Student: Which surface of the target does this binder cover? The target is a PRC-barrel domain-containing protein from Halobacteriales, and the design is a 79-residue minibinder.

Target sequence: MPKSITQADEGKPVVDARDDKIGVVAEVEDDTAWIEFNPDTTNEIKSRLGFGDTSGQNTNPIPEEQIDAVGDDKIILKN

Starting binder: SLRERRKIERAAQVVIAIANWSAPDIGRSNLSEESKRRFAARRDALWRRFLRARREGAPVEEFKSIYAEFQVAVREVMQ

This is the structural model for those sequences.
């Protein structure tokens, strides 16, 4: 699957390279996906994935280069 | 305006995301030390440009340009 993300991908679950669901694509703006993390996605997991301080933010962007695959059912991150 | 500030804030967040994710110890473990040093130097220069842009209140186009250069740097090191 190409790595290009579009508004059709909104709502897809996002998984890390360990296949653990970390959130969902909340919106796509300027060809960039913005994730809404699951409540149980810990700060340790976010730090491992390269997300900084996410407090006070409902969604966080996923750079295109971090995406390994855009599947029919999920977005897979490289880390 | 409020819309412009939101766009600038979001563009800045996208730069932060790629900068954080692309750290050599997160990105690719099989990279040569020369490739890691070269990428780190490019990332540092782009990060300094980002900090200046944020400090000086640059327009959204500058943040998008910085993001595009981060993408180029990441693609080159991952080839």
């Amino acid at each position: 699957m190409p790595k290009s993300i579009t508004q059709a991908d909104e709502g897809k679950p996002v998984v890390d390279a360990r296949d653990d669901k970390i959130g969902v694509v909340a919106e796509v703006e300027d060809d960039t996906a913005w994730i809404e993390f699951n409540p149980d996605t810990t700060n340790e997991i976010k730090s491992r994935l390269g997300f900084g301080d996410t407090s006070g933010q409902n969604t966080n962007p996923i750079p295109e280069e971090q995406i390994d695959a855009v599947g029919d059912d999920k977005i897979i991150l490289k880390n | 305006s409020l819309r412009e500030r939101r766009k600038i804030e979001r563009a800045a967040q996208v730069v932060i995301a790629i900068a954080n994710w692309s750290a050599p110890d997160i990105g690719r473990s099989n990279l040569s030390e020369e490739s890691k040093r070269r990428f780190a130097a490019r990332r540092d220069a782009l990060w300094r440009r980002f900090l200046r842009a944020r400090r000086e209140g640059a327009p959204v186009e500058e943040f998008k340009s910085i993001y595009a250069e981060f993408q180029v740097a990441v693609r080159e090191v991952m080839q």

Tutor: It covers a patch built around the target's W34, P61 and P63, with acidic E27, E29 and D30 at one side and E64 and E65 at another. Binder helices 1 and 3 make the contacts. All the structures and binding effects here come from evaluating computer models, not from measurement. Each variant is compared with the template, meaning the best design so far.

Student: What does Q13→T do in helix 1?

Tutor: Predicted affinity is much lower. Q13 lies against the target's W34 and P61 and hydrogen-bonds to its Q57, whereas the variant has no reliable bound position. Threonine may be too short to reach them, and its branching near the backbone suits a helix poorly.

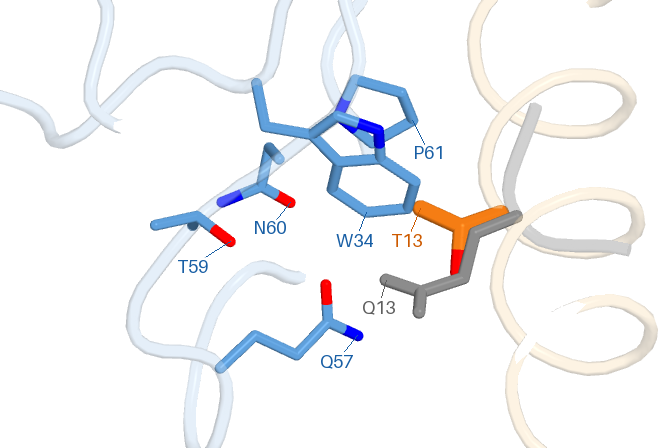
Q13→T laid onto the template's pose near target W34, Q57 and P61, with the old side chain gray, the new one orange and target residues blue. The close-ups each come from a single predicted structure, whose polar contacts are dashed; the text counts only contacts that most of the models share.

Student: And I26→G, farther along that helix?

Tutor: The calculation strongly disfavors it. I26 only grazes the target's R48, G50 and N79, yet the variant cannot be placed with confidence. Such light contacts hardly explain that; flexible glycine may weaken the binder's own fold.

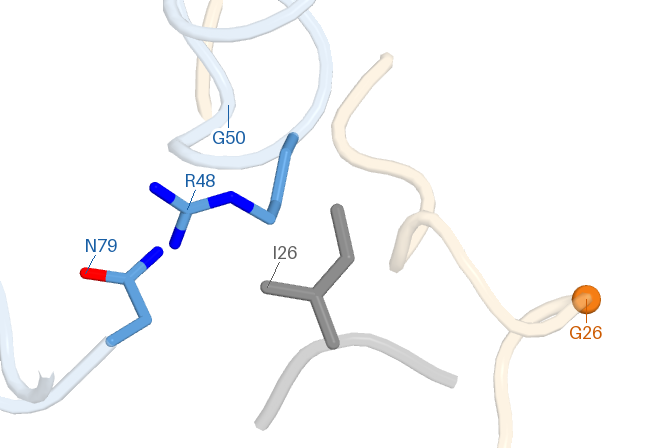
I26→G laid onto the template's pose, beside target R48, G50 and N79.

Student: How about V14→L + V77→A, in helices 1 and 3?

Tutor: Computed binding goes down. Position 14 keeps the target's P61 but trades W34 for T32, while position 77 has no lasting target contact either way. The binder's Y67 also loses its hydrogen bond to the target's E64 backbone, and binder R75 stops packing against target E65. Neither swap can be blamed alone.

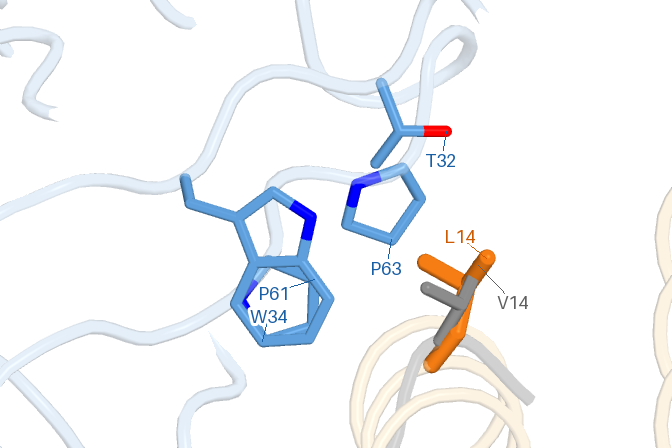
V14→L with target T32, W34, P61 and P63.

Student: What happens with I18→L + E76→D?

Tutor: The pair is predicted to be harmless, with no clear gain, so the template stays. L18 keeps isoleucine's contact with target P63 and also reaches E65, and the backbones of binder W21 and target G50 form a hydrogen bond. Position 76 stays out of steady contact. Added contacts need not raise predicted affinity.

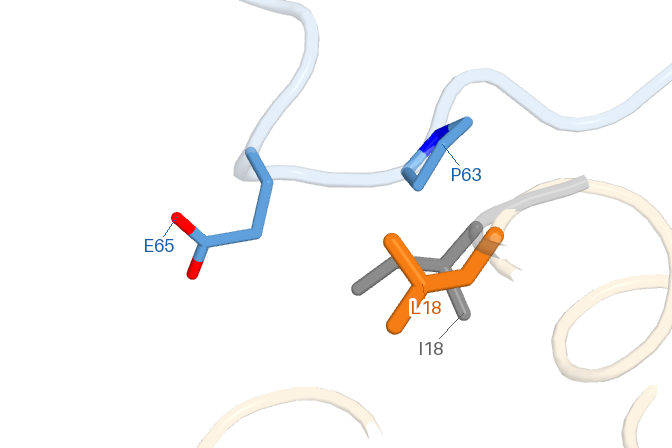
I18→L beside target P63 and E65.

Student: What about N20→H in helix 1?

Tutor: It is predicted to be very harmful. N20 rests against G50 in a target loop, and with histidine no convincing complex emerges. The ring may fit poorly so close to the loop's backbone.

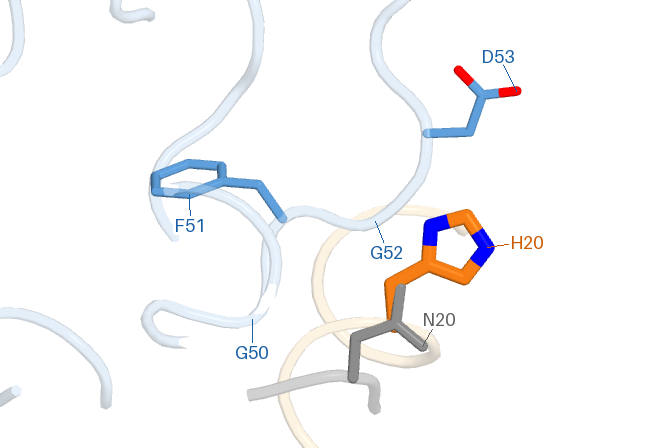
N20→H near target G50, F51, G52 and D53.

Student: And P24→L in the same helix?

Tutor: Predicted affinity is much higher, and this variant becomes the template. Proline has no steady target contact, while leucine brushes the target's S47, R48, L49 and G50. Elsewhere, binder R6 gains a salt bridge to target E27, binder W21 a backbone hydrogen bond to target G50, and binder D25 a hydrogen bond to target N79. Proline lacks the backbone NH that a helix uses for hydrogen bonding, so replacing it may let this stretch settle against the target. That could matter more than leucine's own light touch.

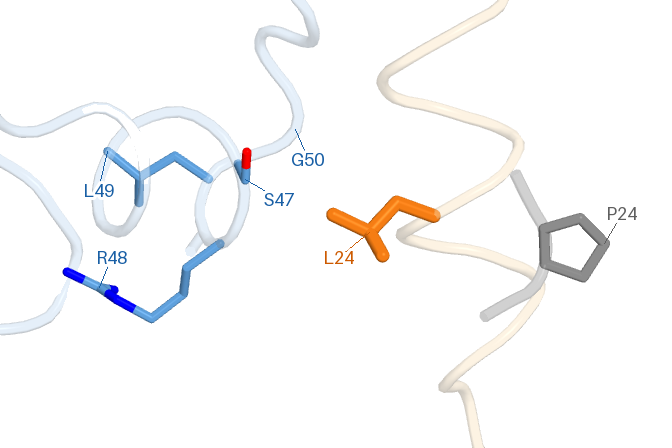
P24→L, with the old binder laid onto the new pose, near target S47, R48, L49 and G50.

Student: What comes of V14→P + D25→T?

Tutor: Computed binding drops sharply. In the template, V14 sits against target W34 and P61, and D25 bonds to target N79; the variant has no dependable placement. A proline within helix 1 could distort it, though the two effects are not separated.

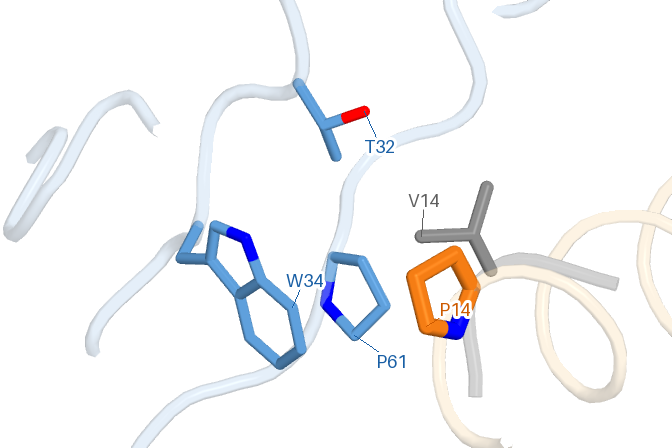
V14→P with target T32, W34 and P61.

Student: How does V14→L + I18→L fare?

Tutor: It is predicted to stabilize the complex, and both swaps join L24 in the template. Position 14 moves from the target's W34 and P61 to its T32, P61 and P63. L18 adds target E65 to its P63 contact, although binder V74 loses E65. The longer side chains may cover the nonpolar proline rings better together. Each has appeared in another pair without a predicted gain, so the benefit may depend on their pairing, on L24, or on leaving helix 3 unchanged.

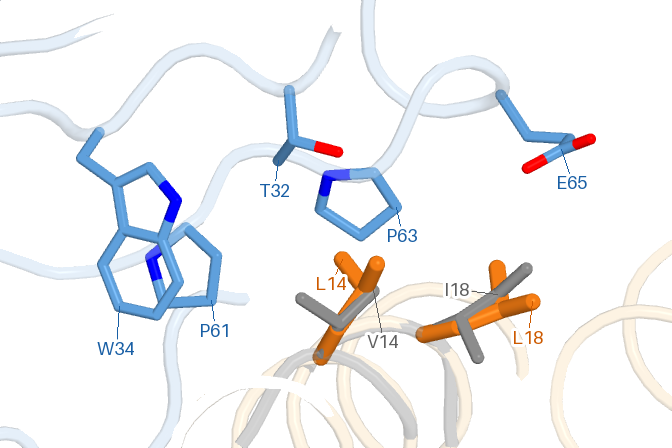
V14→L + I18→L against target T32, W34, P61, P63 and E65.

Student: What does Q13→F do?

Tutor: It is strongly disfavored by the calculation. Phenylalanine contacts the target's W34, Q57, N60 and P61, but cannot make glutamine's hydrogen bond to Q57. That loss may contribute, or the rigid ring may be an awkward shape here.

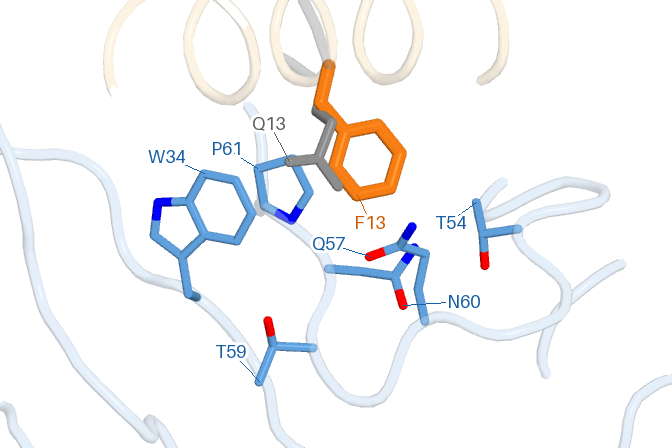
Q13→F among target W34, Q57, N60 and P61.

Student: And W21→Y, one aromatic for another?

Tutor: Predicted affinity falls a long way. W21 spans the target's G50, E65, Q66 and K78, with hydrogen bonds to its G50 backbone and N79. Tyrosine keeps only E65, Q66 and the N79 bond. Binder R28 gains a bond to target N79, but binder D25 loses its own, and binder R75 loses its salt bridges to target E64 and E65. Tryptophan's broader ring probably helps seat this whole region.

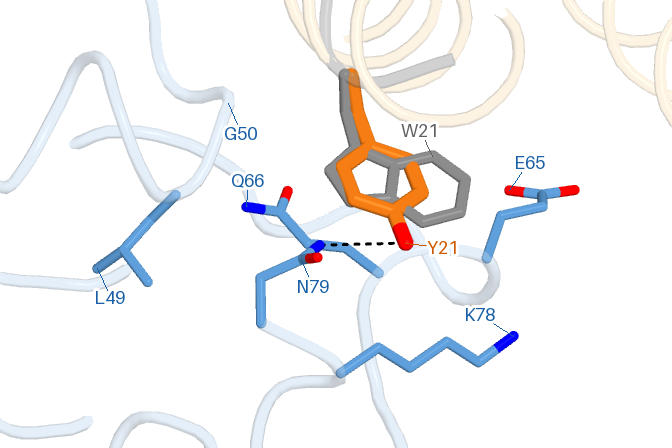
W21→Y with target G50, E65, Q66, K78 and N79.

Student: What about N20→S?

Tutor: Computed binding goes down. N20 lightly touches the target's G50, F51 and G52. Serine misses F51, and the bond from binder D25 to target N79 disappears. A shorter polar side chain may support this edge less well.

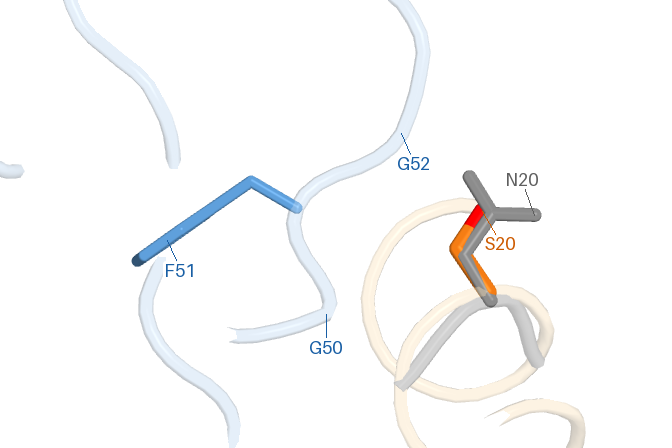
N20→S beside target G50, F51 and G52.

Student: In helix 3, what is the effect of Q71→H?

Tutor: It is predicted to destabilize the complex greatly. Q71 lies against target E65 and hydrogen-bonds to it, and histidine does both with E64 as well as E65. The contacts do not explain this result.

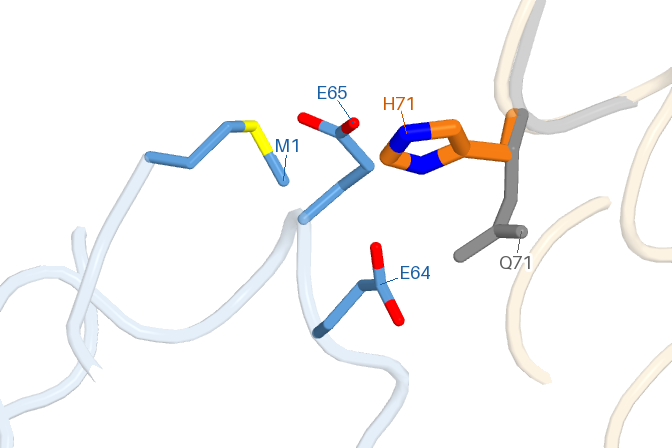
Q71→H near target M1, E64 and E65.

Student: How does N20→L turn out?

Tutor: Predicted affinity is far lower. Leucine skims the target's G50 and G52 but no longer F51. Binder W21 loses its hydrogen bonds to target G50 and N79, and binder R28 replaces D25 as a partner for N79. Leucine is close to asparagine in size, so the polar amide may be what suits this loop.

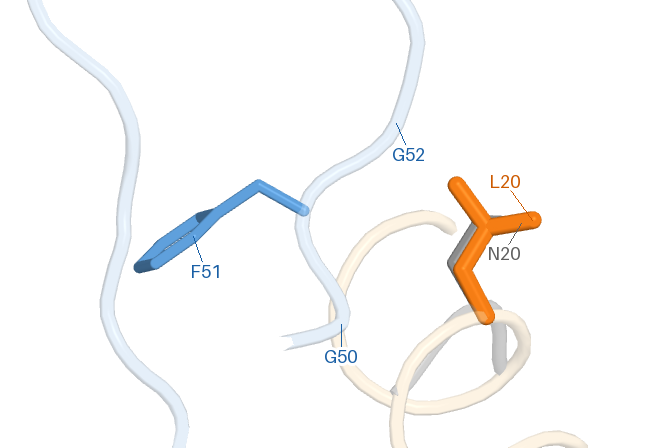
N20→L beside target G50, F51 and G52.

Student: And R10→E + L14→Q, both in helix 1?

Tutor: Together they are predicted to be very harmful, leaving no trustworthy bound arrangement. R10 forms salt bridges with target E27 and E29 and leans on W34, so glutamate would put like charges together. Glutamine would bring a polar group to where L14 covers target T32, P61 and P63. Either swap could be responsible.

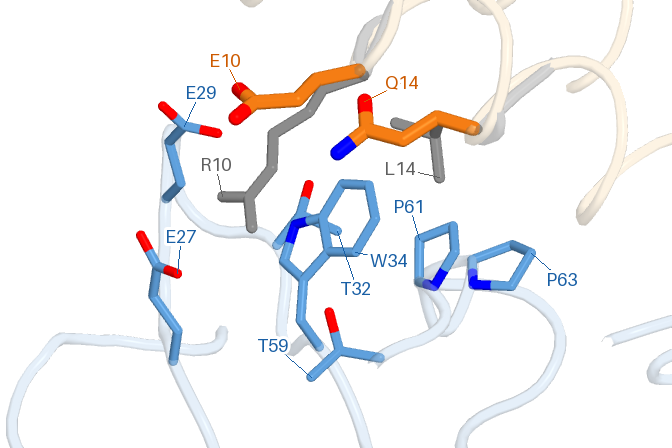
R10→E + L14→Q laid onto the template's pose, near target E27, E29, T32, W34, P61 and P63.

Student: What happens with Q13→N?

Tutor: Computed binding falls steeply. Asparagine keeps the amide but is one carbon shorter. It makes only glancing contact with target W34, Q57 and P61, and the Q57 hydrogen bond is gone. As with threonine, reach appears to matter.

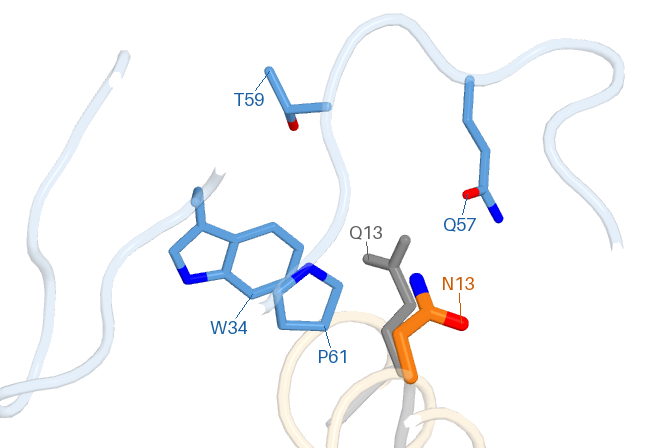
Q13→N with target W34, Q57, T59 and P61.

Student: What about Q71→Y?

Tutor: The calculation disfavors it heavily. The template's Q71 bonds to target E65, while the variant's position on the target is uncertain. Taken with histidine, this suggests that rings suit the site less well than a slim, flexible amide.

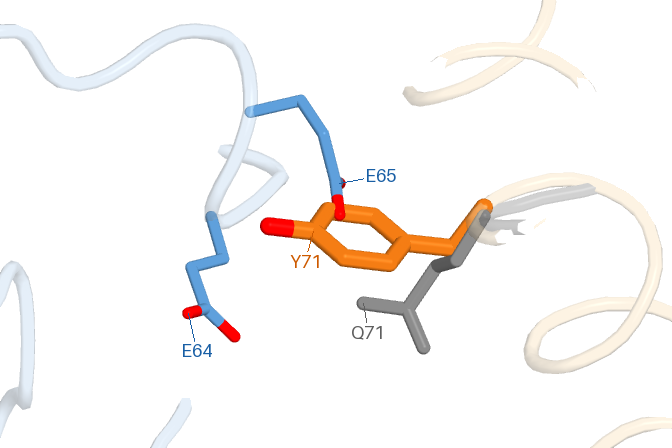
Q71→Y laid onto the template's pose, beside target E64 and E65.

Student: And Q13→L + L18→I?

Tutor: Predicted affinity is about unchanged, and the template stays. L13 lies against the target's W34, Q57 and P61 without the hydrogen bond. I18 keeps target P63 but lets go of E65, which binder V74 now touches again. So the Q57 bond is dispensable, at least in this pair. An unbranched start, enough reach and no bulky ring may be what position 13 needs, although the swaps could offset each other.

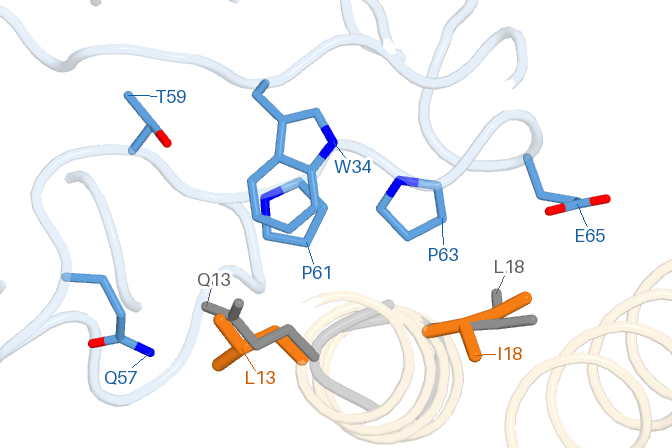
Q13→L + L18→I against target W34, Q57, P61, P63 and E65.

Student: What does L18→H + W21→L do?

Tutor: Computed binding is much weaker, and the model finds no reliable fit. Histidine puts a polar ring where L18 meets target P63 and E65. Leucine at 21 has neither tryptophan's breadth nor its ring NH for hydrogen bonding. Both are plausible causes, and this variant cannot separate them.

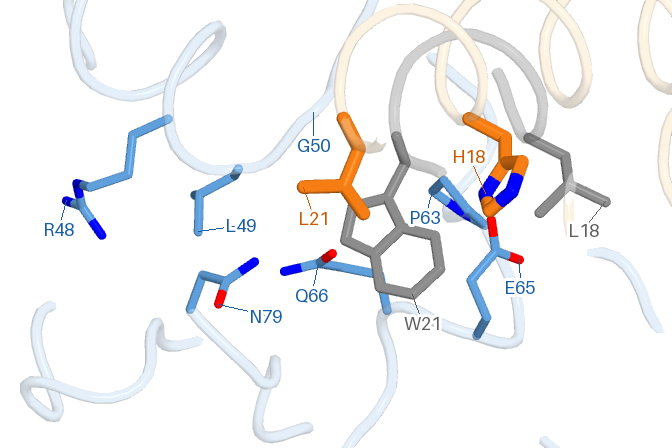
L18→H + W21→L near target G50, P63, E65, Q66 and N79.

Student: Which design is best overall?

Tutor: The one carrying V14→L + I18→L + P24→L. Its predicted affinity is much higher than the starting binder's, and its interface is modelled with confidence.

Final binder: SLRERRKIERAAQLVIALANWSALDIGRSNLSEESKRRFAARRDALWRRFLRARREGAPVEEFKSIYAEFQVAVREVMQ

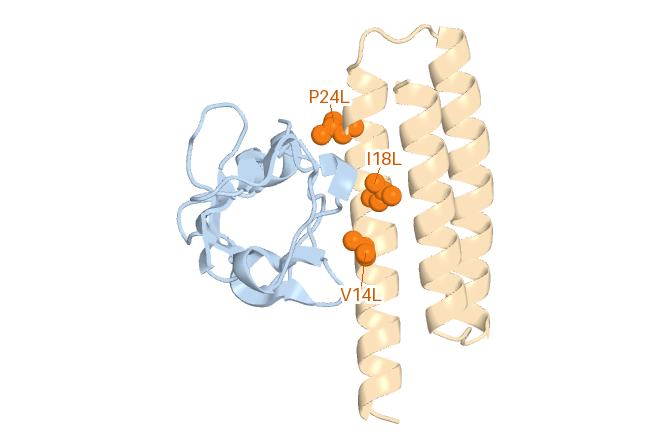
The final complex, with the target pale blue, the binder pale orange and the side chains changed by V14→L + I18→L + P24→L as orange spheres.

Student: So what does this target want from a binder?

Tutor: The predictions favor a helix that lays nonpolar L14, A17 and L18 over the target's P61 and P63 region, with tryptophan at 21 reaching from target G50 to K78 and N79. At 13 they favor glutamine against target W34 and P61, with leucine tolerated alongside I18. At 20 they prefer asparagine, and at 24 leucine over proline, though neither position has a firm contact in the final complex.

Around that center, the favored design meets acids with positive charges: binder R10 with target E27 and E29, binder K64 with target D30, and binder R75 with target E64 and E65. Its Q71, D25 and R28 hydrogen-bond to the target's E65, N79 and R48 backbone, respectively. Of these outer positions, only 71 is changed on its own, so the others' importance is inferred.

The predictions argue against rings at 13, 20 or 71, shorter side chains at 13 or 20, leucine at 20, and anything tried in place of W21. They also disfavor glycine at 26 and, judging from paired swaps, proline or glutamine at 14 and a negative charge at 10.